# Editing a minibinder against a bacterial 2Fe-2S ferredoxin-type protein

Target, a bacterial 2Fe-2S ferredoxin-type domain-containing protein: MSRLTIVSVDGAAVDLDVADGMSVMKAAVNNRVRGIVGECGGGMQCSTCHVYVDEANTIALPPISEDEEEMLEATAAPRTAHSRLSCQLRCSAATDGLLVHAPATQF

Starting minibinder, 93 residues: LREVVKKIDQMLDMVRKVPPSDDVREFIRIMELLRNNASKLVVEGLYIKIRGTGIEFSLDDLMSLIVRIGPPQSRRFNVELQKLFHQMIHNLQ

In silico complex, binder last:
């Protein structure tokens, strides 16, 4: 289990205890967190699981793959240096305390 | 208005070259309907609506169609189709 915090665009924070190996997208969808959709189910064929990693983040995350780089071109909300597809972020002991922000829109 | 029609036309140009399927035909039908009614389009919540007609399409359902059409062609095709879709929606807001 690891702790994940998701902040919606309205500022509401949801704290989740997430099983190891579960993606941030899956945890958000399972807990009905607003603003994260995942239309393609995590296959990196859509950008509707877009999140911003918190600007103060110190947790080492996997590098953005070429496929994720291309899909991030298609986010509805602006892409920033902190943008990730949340289906590509897996929770584990190494990500304990991860904080992400849902964008204003996924469409 | 001009930008919305431009994005719809770009999507139609791409998808008309895709091998026919029920999804391709449905996407083309919906985009042509939106194009023909471009001055009446509004986005309300998660729906695109044609004012005065009661016709609406959920953005989720349209993205579901796109996810079935785009990826089989190529990653670049899929990325570009989704960019155009989001740009159309942006220009309606």
């Amino acid at each position: 289990m690891s702790r994940l915090t998701i902040v919606s665009v309205d500022g509401a924070a949801v704290d989740l205890d997430v099983a190891d190996g579960m993606s941030v997208m899956k945890a958000a969808v399972n807990n009905r967190v607003r603003g994260i959709v995942g239309e393609c189910g995590g296959g990196m064929q859509c950008s509707t699981c877009h999140v911003y990693v918190d600007e103060a983040n110190t947790i080492a995350l996997p590098p953005i793959s070429e496929d994720e780089e291309e899909m991030l071109e298609a986010t509805a909300a602006p892409r920033t240096a902190h943008s990730r597809l949340s289906c590509q972020l897996r929770c584990s002991a190494a990500t304990d305390g991860l904080l992400v922000h849902a964008p204003a829109t996924q469409f | 208005l001009r930008e919305v029609v431009k994005k719809i036309d770009q999507m139609l140009d791409m998808v008309r070259k895709v091998p026919p399927s029920d999804d391709v035909r449905e996407f083309i039908r919906i985009m042509e309907l939106l194009r023909n009614n471009a001055s009446k389009l509004v986005v309300e919540g998660l729906y695109i609506k044609i004012r005065g007609t009661g016709i609406e399409f959920s953005l989720d359902d349209l993205m579901s169609l796109i996810v079935r059409i785009g990826p089989p062609q190529s990653r670049r095709f899929n990325v570009e189709l989704q960019k155009l879709f989001h740009q159309m929606i942006h220009n309606l807001q």

The site on the target includes an acidic helical stretch (Asp67, Glu70, Met71, Glu73, Ala74), the loop following it, another loop spanning Glu39 to Ser47, and the terminal Phe107. The binder meets it with helices 3 and 4. All structures and outcomes here are computed predictions, and none has been tested experimentally. Each candidate is built on the running best, initially the starting design, and compared with it.

1. The predicted verdict on leucine 59 to methionine, glutamine 82 to phenylalanine and histidine 86 to asparagine is greatly reduced binding. On helix 3, Met59 still meets target Phe107. On helix 4, Phe82 reaches target Met71 but cannot make glutamine's hydrogen bond to the target's Gln45 backbone. Asn86 keeps a bond to target Ala74 but loses Phe107. Either loss may contribute, and the edits are dropped.

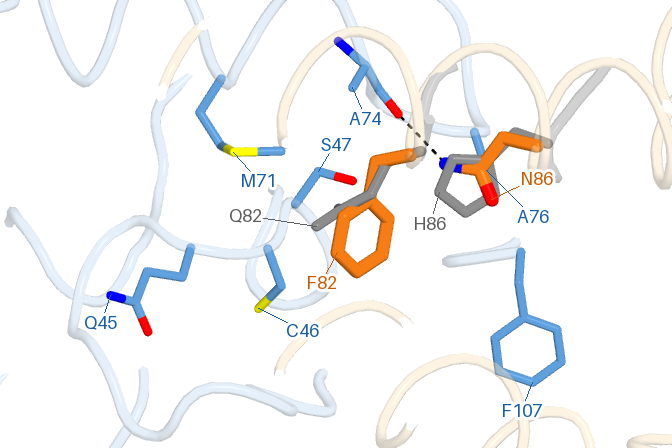
Histidine 86 to asparagine and glutamine 82 to phenylalanine, with old side chains gray, new ones orange, and target residues, including Gln45, Ala74 and Phe107, blue. Throughout, dashed lines are the polar contacts of just the one model drawn; the description keeps to bonds found in a majority of the models.

2. When leucine 46 to tyrosine and lysine 83 to leucine are introduced, predicted binding is greatly weakened. Tyr46, in a binder loop, gains a hydrogen bond to the target's Gln106 backbone. However, Leu83 gives up the salt bridge to target Glu73, and binder Arg75 and Arg76 lose polar links to target Met44 and Glu70, respectively. These losses probably outweigh the gain, and the starting design stays.

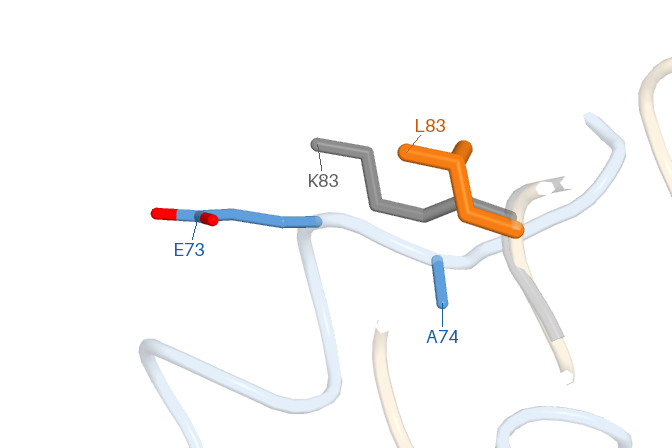
Lysine 83 to leucine, beside target Glu73 and Ala74.

3. With serine 64 to lysine, valine 79 to lysine and histidine 86 to valine, predicted affinity falls sharply. The complex cannot be modelled reliably, so any explanation is tentative. Lysine may fit poorly where Val79 rested against target Glu70 and Met71, and valine cannot reproduce the hydrogen bond from His86 to the target's Ala74 backbone. Nothing is kept.

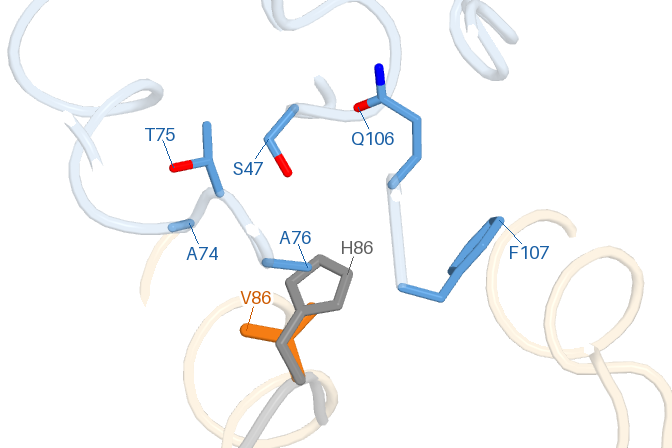
Histidine 86 to valine, near target Ala74, Ala76 and Phe107.

4. The computed verdict on leucine 59 to phenylalanine and valine 67 to isoleucine is improved binding. Both sit on helix 3. Phe59 offers an aromatic partner to target Phe107, while Ile67 extends valine's contact with target Cys40 to Glu39 and Cys46. Fuller nonpolar packing is the likely benefit, though neither edit is tested alone. This becomes the running best.

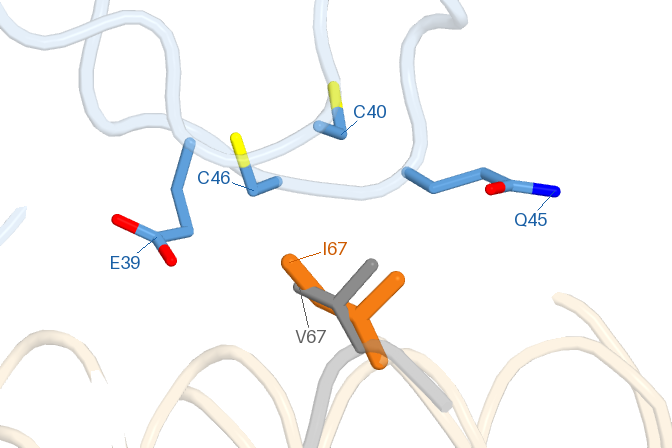
Valine 67 to isoleucine, with target Glu39, Cys40, Gln45 and Cys46.

5. When aspartate 60 to alanine, methionine 63 to tyrosine and serine 64 to lysine enter helix 3, modelled binding is weakened. Ala60 removes a negative charge near target Glu39, Lys64 leans against that glutamate, and Tyr63 bonds to the target's Ser47 backbone. Yet binder Ile67 and Gln82 lose contact with target Cys46, and binder Ile89 with target Phe107. The bulky tyrosine may displace its neighbours. The edits are discarded.

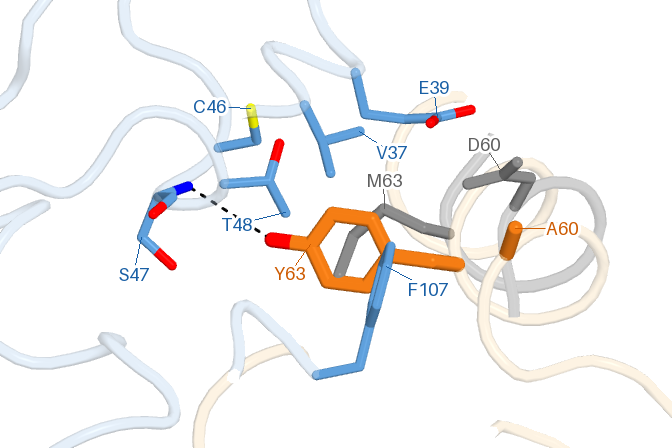
Methionine 63 to tyrosine and aspartate 60 to alanine, near target Glu39, Cys46, Ser47 and Phe107.

6. With valine 42 to glutamate, aspartate 60 to serine and proline 72 to lysine, predicted affinity rises. Ser60 replaces a like-charge encounter with a hydrogen bond to target Glu39, and binder Ser64 now bonds to it too. Binder positions 42 and 72 make no lasting target contact before or after, so serine is the plausible, though unproven, cause. All three edits are carried forward.

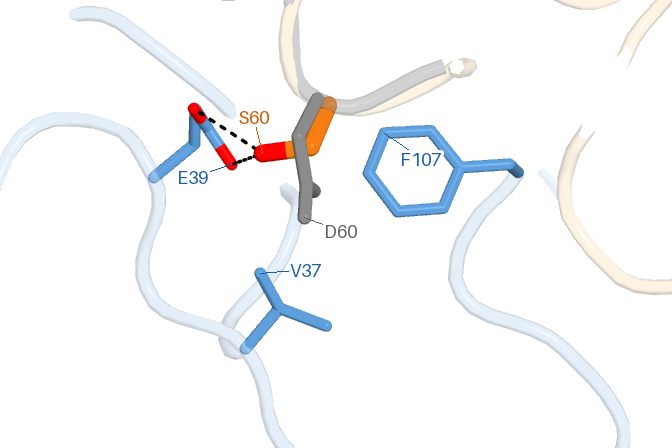
Aspartate 60 to serine, with target Val37, Glu39 and Phe107.

7. For isoleucine 67 to leucine, glutamine 82 to valine and glutamine 93 to methionine, the predicted verdict is much weaker binding. Leu67 retains isoleucine's partners, and the terminal Met93 only grazes target Phe107. Val82 meets target Met71 and Ala74 but abandons the Gln45 backbone bond and the Cys46 contact. As in candidate 1, a nonpolar side chain seems a poor substitute for this glutamine. The running best stands.

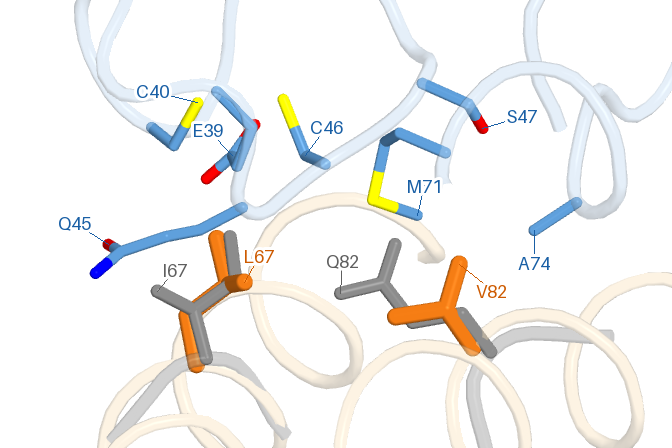
Isoleucine 67 to leucine and glutamine 82 to valine, near target Cys40, Gln45, Cys46 and Met71.

8. When phenylalanine 59 to leucine and glutamine 82 to glutamate are introduced, computed binding is greatly weakened. Leu59 still touches target Phe107. Glu82 bonds to the target backbone at Ser47 instead of Gln45. Glutamate has glutamine's shape but lacks its hydrogen-bond donor and brings negative charge to an acidic site, which may explain part of the loss. Neither edit is kept.

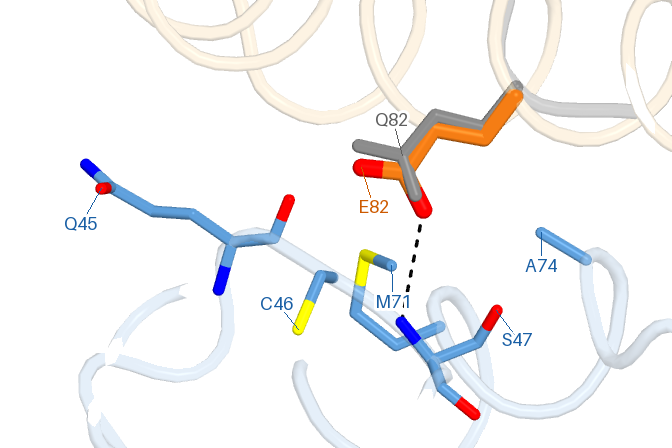
Glutamine 82 to glutamate, beside target Gln45, Cys46 and Ser47.

9. With glutamate 80 to aspartate and glutamine 82 to glutamate, expected affinity falls steeply. No dependable bound arrangement emerges, so the new contacts are unknown. Asp80 preserves a charge that already lay near target Glu73, and binder Phe59 is intact this time, which adds to the suspicion on Glu82. The candidate is set aside.

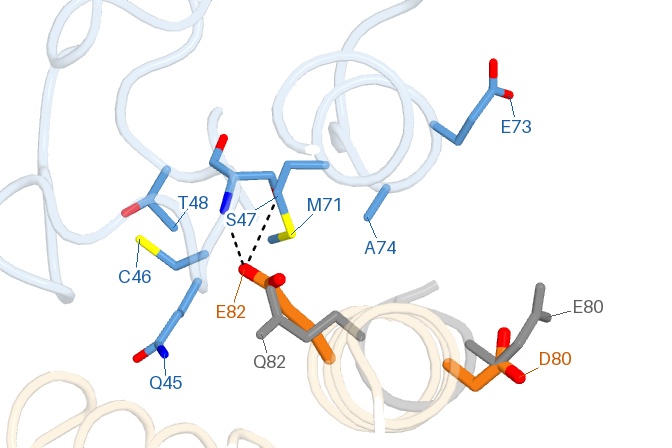
Glutamine 82 to glutamate and glutamate 80 to aspartate, with target Gln45, Cys46 and Glu73.

10. The modelled verdict on phenylalanine 59 to histidine, methionine 63 to serine and arginine 75 to lysine is greatly reduced binding. Again the binder cannot be placed with certainty. Phe59 and Met63 had both covered target Phe107, a job that polar replacements probably do poorly. Lysine keeps its positive charge but may not bridge target Asp67 and Glu70 as arginine did. None of the edits survives.

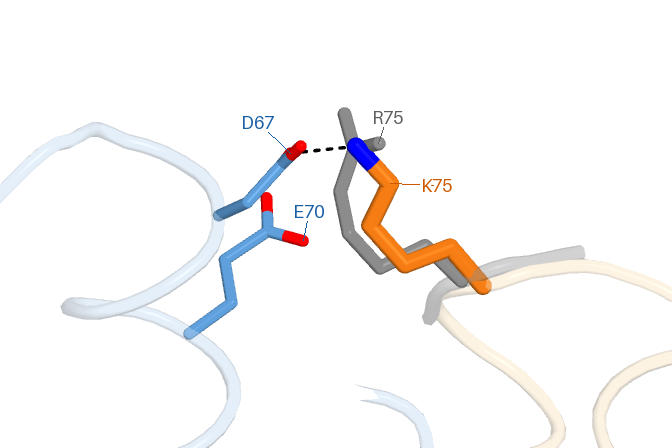
Arginine 75 to lysine, with target Asp67 and Glu70.

11. When serine 60 to threonine, isoleucine 67 to asparagine and asparagine 78 to threonine are introduced, predicted binding is far weaker. Thr60 loses the hydrogen bond to target Glu39, and Thr78 loses the one to the target's Gln45 backbone. Polar Asn67 merely brushes the loop that isoleucine fitted against. The hold on this target loop appears to loosen at several points, and the edits are dropped.

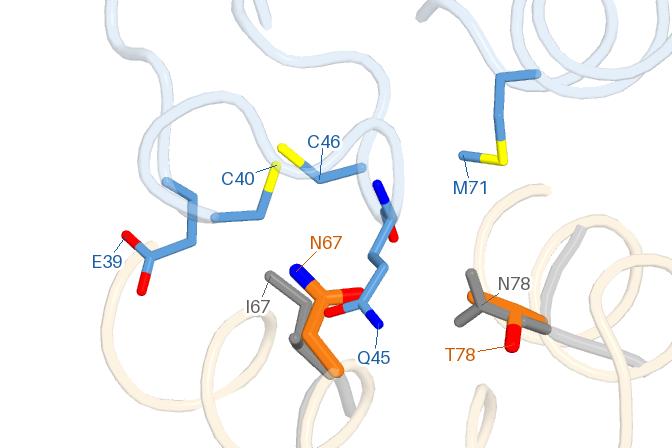
Isoleucine 67 to asparagine and asparagine 78 to threonine, near target Glu39, Cys40, Gln45 and Cys46.

12. With serine 60 to histidine, proline 71 to tyrosine and lysine 83 to asparagine, computed affinity falls. His60 still bonds to target Glu39, and Tyr71 keeps proline's contact with target Gln45. Asn83 exchanges the salt bridge to target Glu73 for a backbone hydrogen bond. Together with candidate 2, this suggests that positive charge matters here. The running best is unchanged.

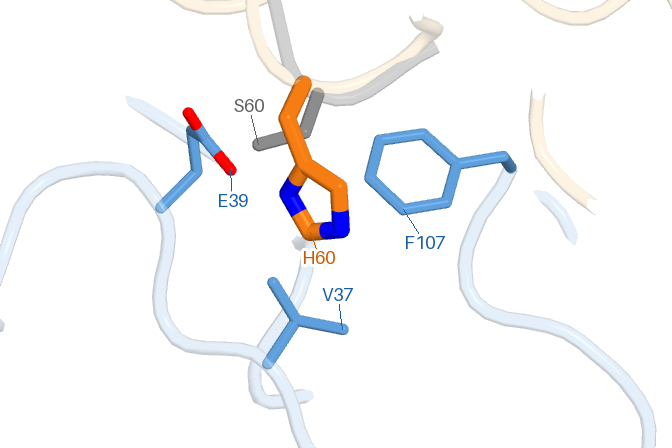
Serine 60 to histidine, with target Val37, Glu39 and Phe107.

13. The predicted verdict on leucine 1 to glutamine, glutamate 3 to leucine and histidine 90 to arginine is improved binding. None of the old residues engaged the target consistently, and Gln1 and Leu3 do not either. Arg90, late in helix 4, reaches the target's Ala76 backbone with a hydrogen bond. Its length and charge may account for the gain, although the other edits could contribute. All three join the running best.

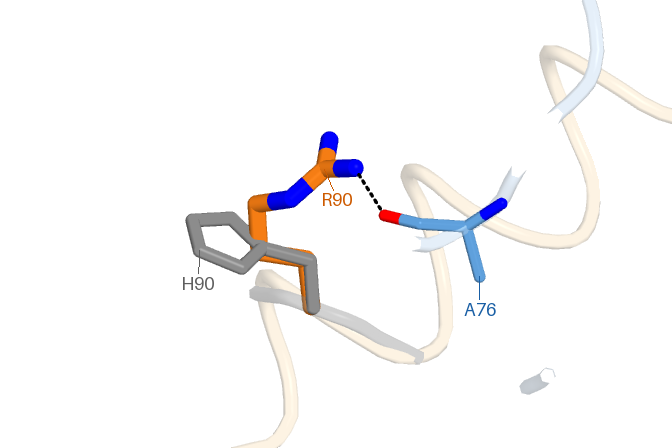
Histidine 90 to arginine, beside target Ala76.

14. When isoleucine 67 to leucine, arginine 75 to asparagine and isoleucine 89 to tyrosine are introduced, modelled binding is greatly weakened. Asn75 bonds to target Glu70 but loses arginine's salt bridge to Asp67 and backbone bond to Met44. Leu67 slips off target Cys46. Tyr89 still meets target Phe107, but binder Met63 and His86 no longer do. Both charge pairing and packing seem to suffer, and nothing is retained.

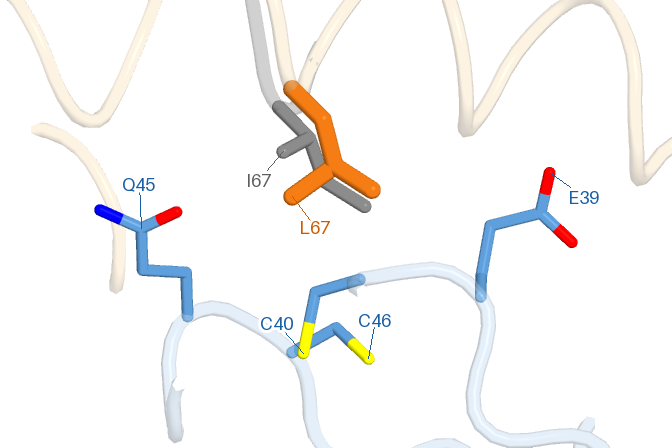
Isoleucine 67 to leucine, with target Glu39, Cys40, Gln45 and Cys46.

15. With phenylalanine 59 to leucine, isoleucine 67 to valine and proline 71 to alanine, predicted affinity falls. Leu59 and Ala71 keep their partners, but Val67 rests against target Gln45 instead of Glu39, Cys40 and Cys46, and binder Ile89 loses target Phe107. The first two edits undo candidate 4, so the result fits a benefit from the larger pair, which stays in place along with Pro71.

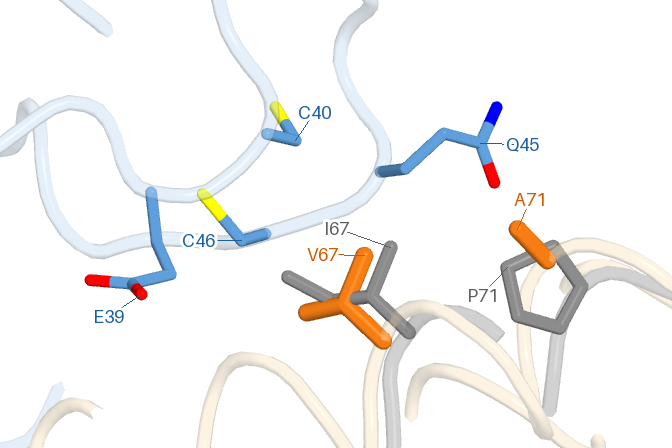
Isoleucine 67 to valine and proline 71 to alanine, near target Glu39, Cys40, Gln45 and Cys46.

16. The computed verdict on methionine 63 to glycine, arginine 75 to leucine and lysine 83 to methionine is much weaker binding. There is no trustworthy model of the complex to inspect. Glycine removes the side chain that lay against target Glu39 and Phe107 and may destabilize helix 3, while the other edits remove the charges paired with target Asp67 and Glu73. All are discarded.

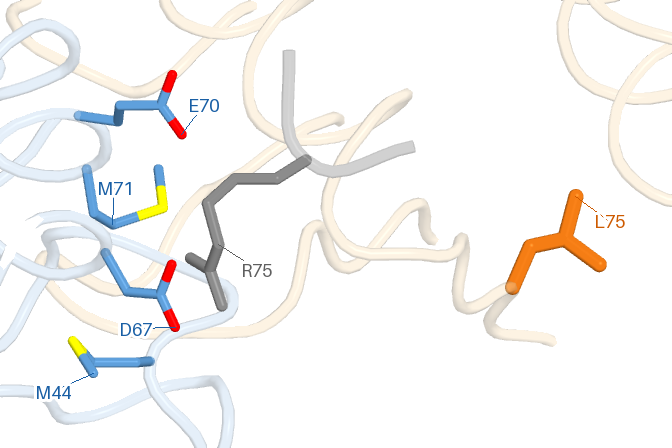
Arginine 75 to leucine, laid onto the earlier design's pose, with target Met44, Asp67, Glu70 and Met71.

17. When arginine 75 to asparagine and asparagine 78 to histidine are introduced, predicted binding is greatly weakened. Asn75 again bonds to target Glu70 at the expense of Asp67 and Met44. His78 keeps the bond to the target's Gln45 backbone, but binder Gln82 loses its own bond there and its contact with target Cys46, perhaps crowded by the ring. Neither edit is kept.

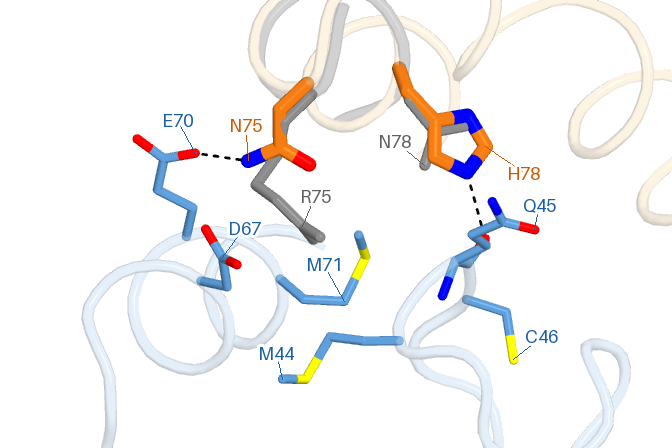
Arginine 75 to asparagine and asparagine 78 to histidine, near target Met44, Gln45, Asp67 and Glu70.

The best design overall is candidate 13, which also carries the edits of candidates 4 and 6 and is predicted to bind far better than the start.

Final sequence: QRLVVKKIDQMLDMVRKVPPSDDVREFIRIMELLRNNASKLEVEGLYIKIRGTGIEFSFSDLMSLIIRIGPKQSRRFNVELQKLFHQMIRNLQ

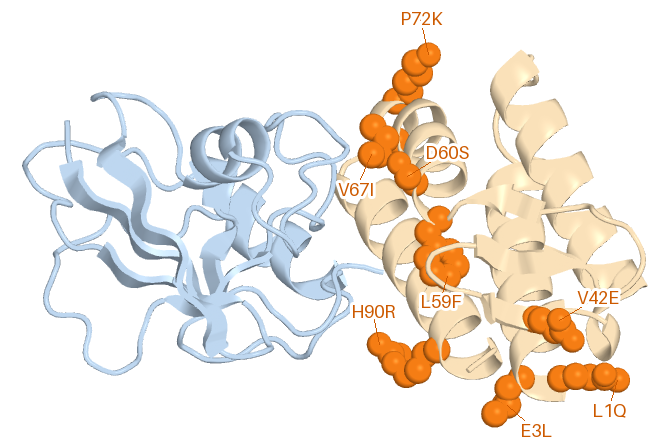
The whole final complex, with the target pale blue, the binder pale orange, and side chains that differ from the start as orange spheres.

On binder helix 3, the predictions favor well-fitted nonpolar side chains: Phe59 and Met63 against target Phe107, and Ile67 against target Glu39, Cys40 and Cys46. Beside target Glu39, they favor small hydrogen-bond donors, supplied by Ser60 and Ser64.

On binder helix 4, they favor positive charges facing the target's acidic helix, with Arg75, Arg76 and Lys83 opposite Asp67, Glu70 and Glu73. They also favor donors that reach the target backbone: Asn78 and Gln82 to Gln45, His86 to Ala74, and Arg90 to Ala76. Binder Val79 and Ile89 add nonpolar contact with target Met71 and Phe107, respectively.

Because the edits came in groups, these individual roles are inferences. The most consistent warning is against replacing binder Gln82 or Arg75, since every candidate that does so is predicted to bind far worse. The predictions also discourage neutralizing Lys83, placing an acid at binder position 60, and accepting a new hydrogen bond at the cost of existing packing or salt bridges.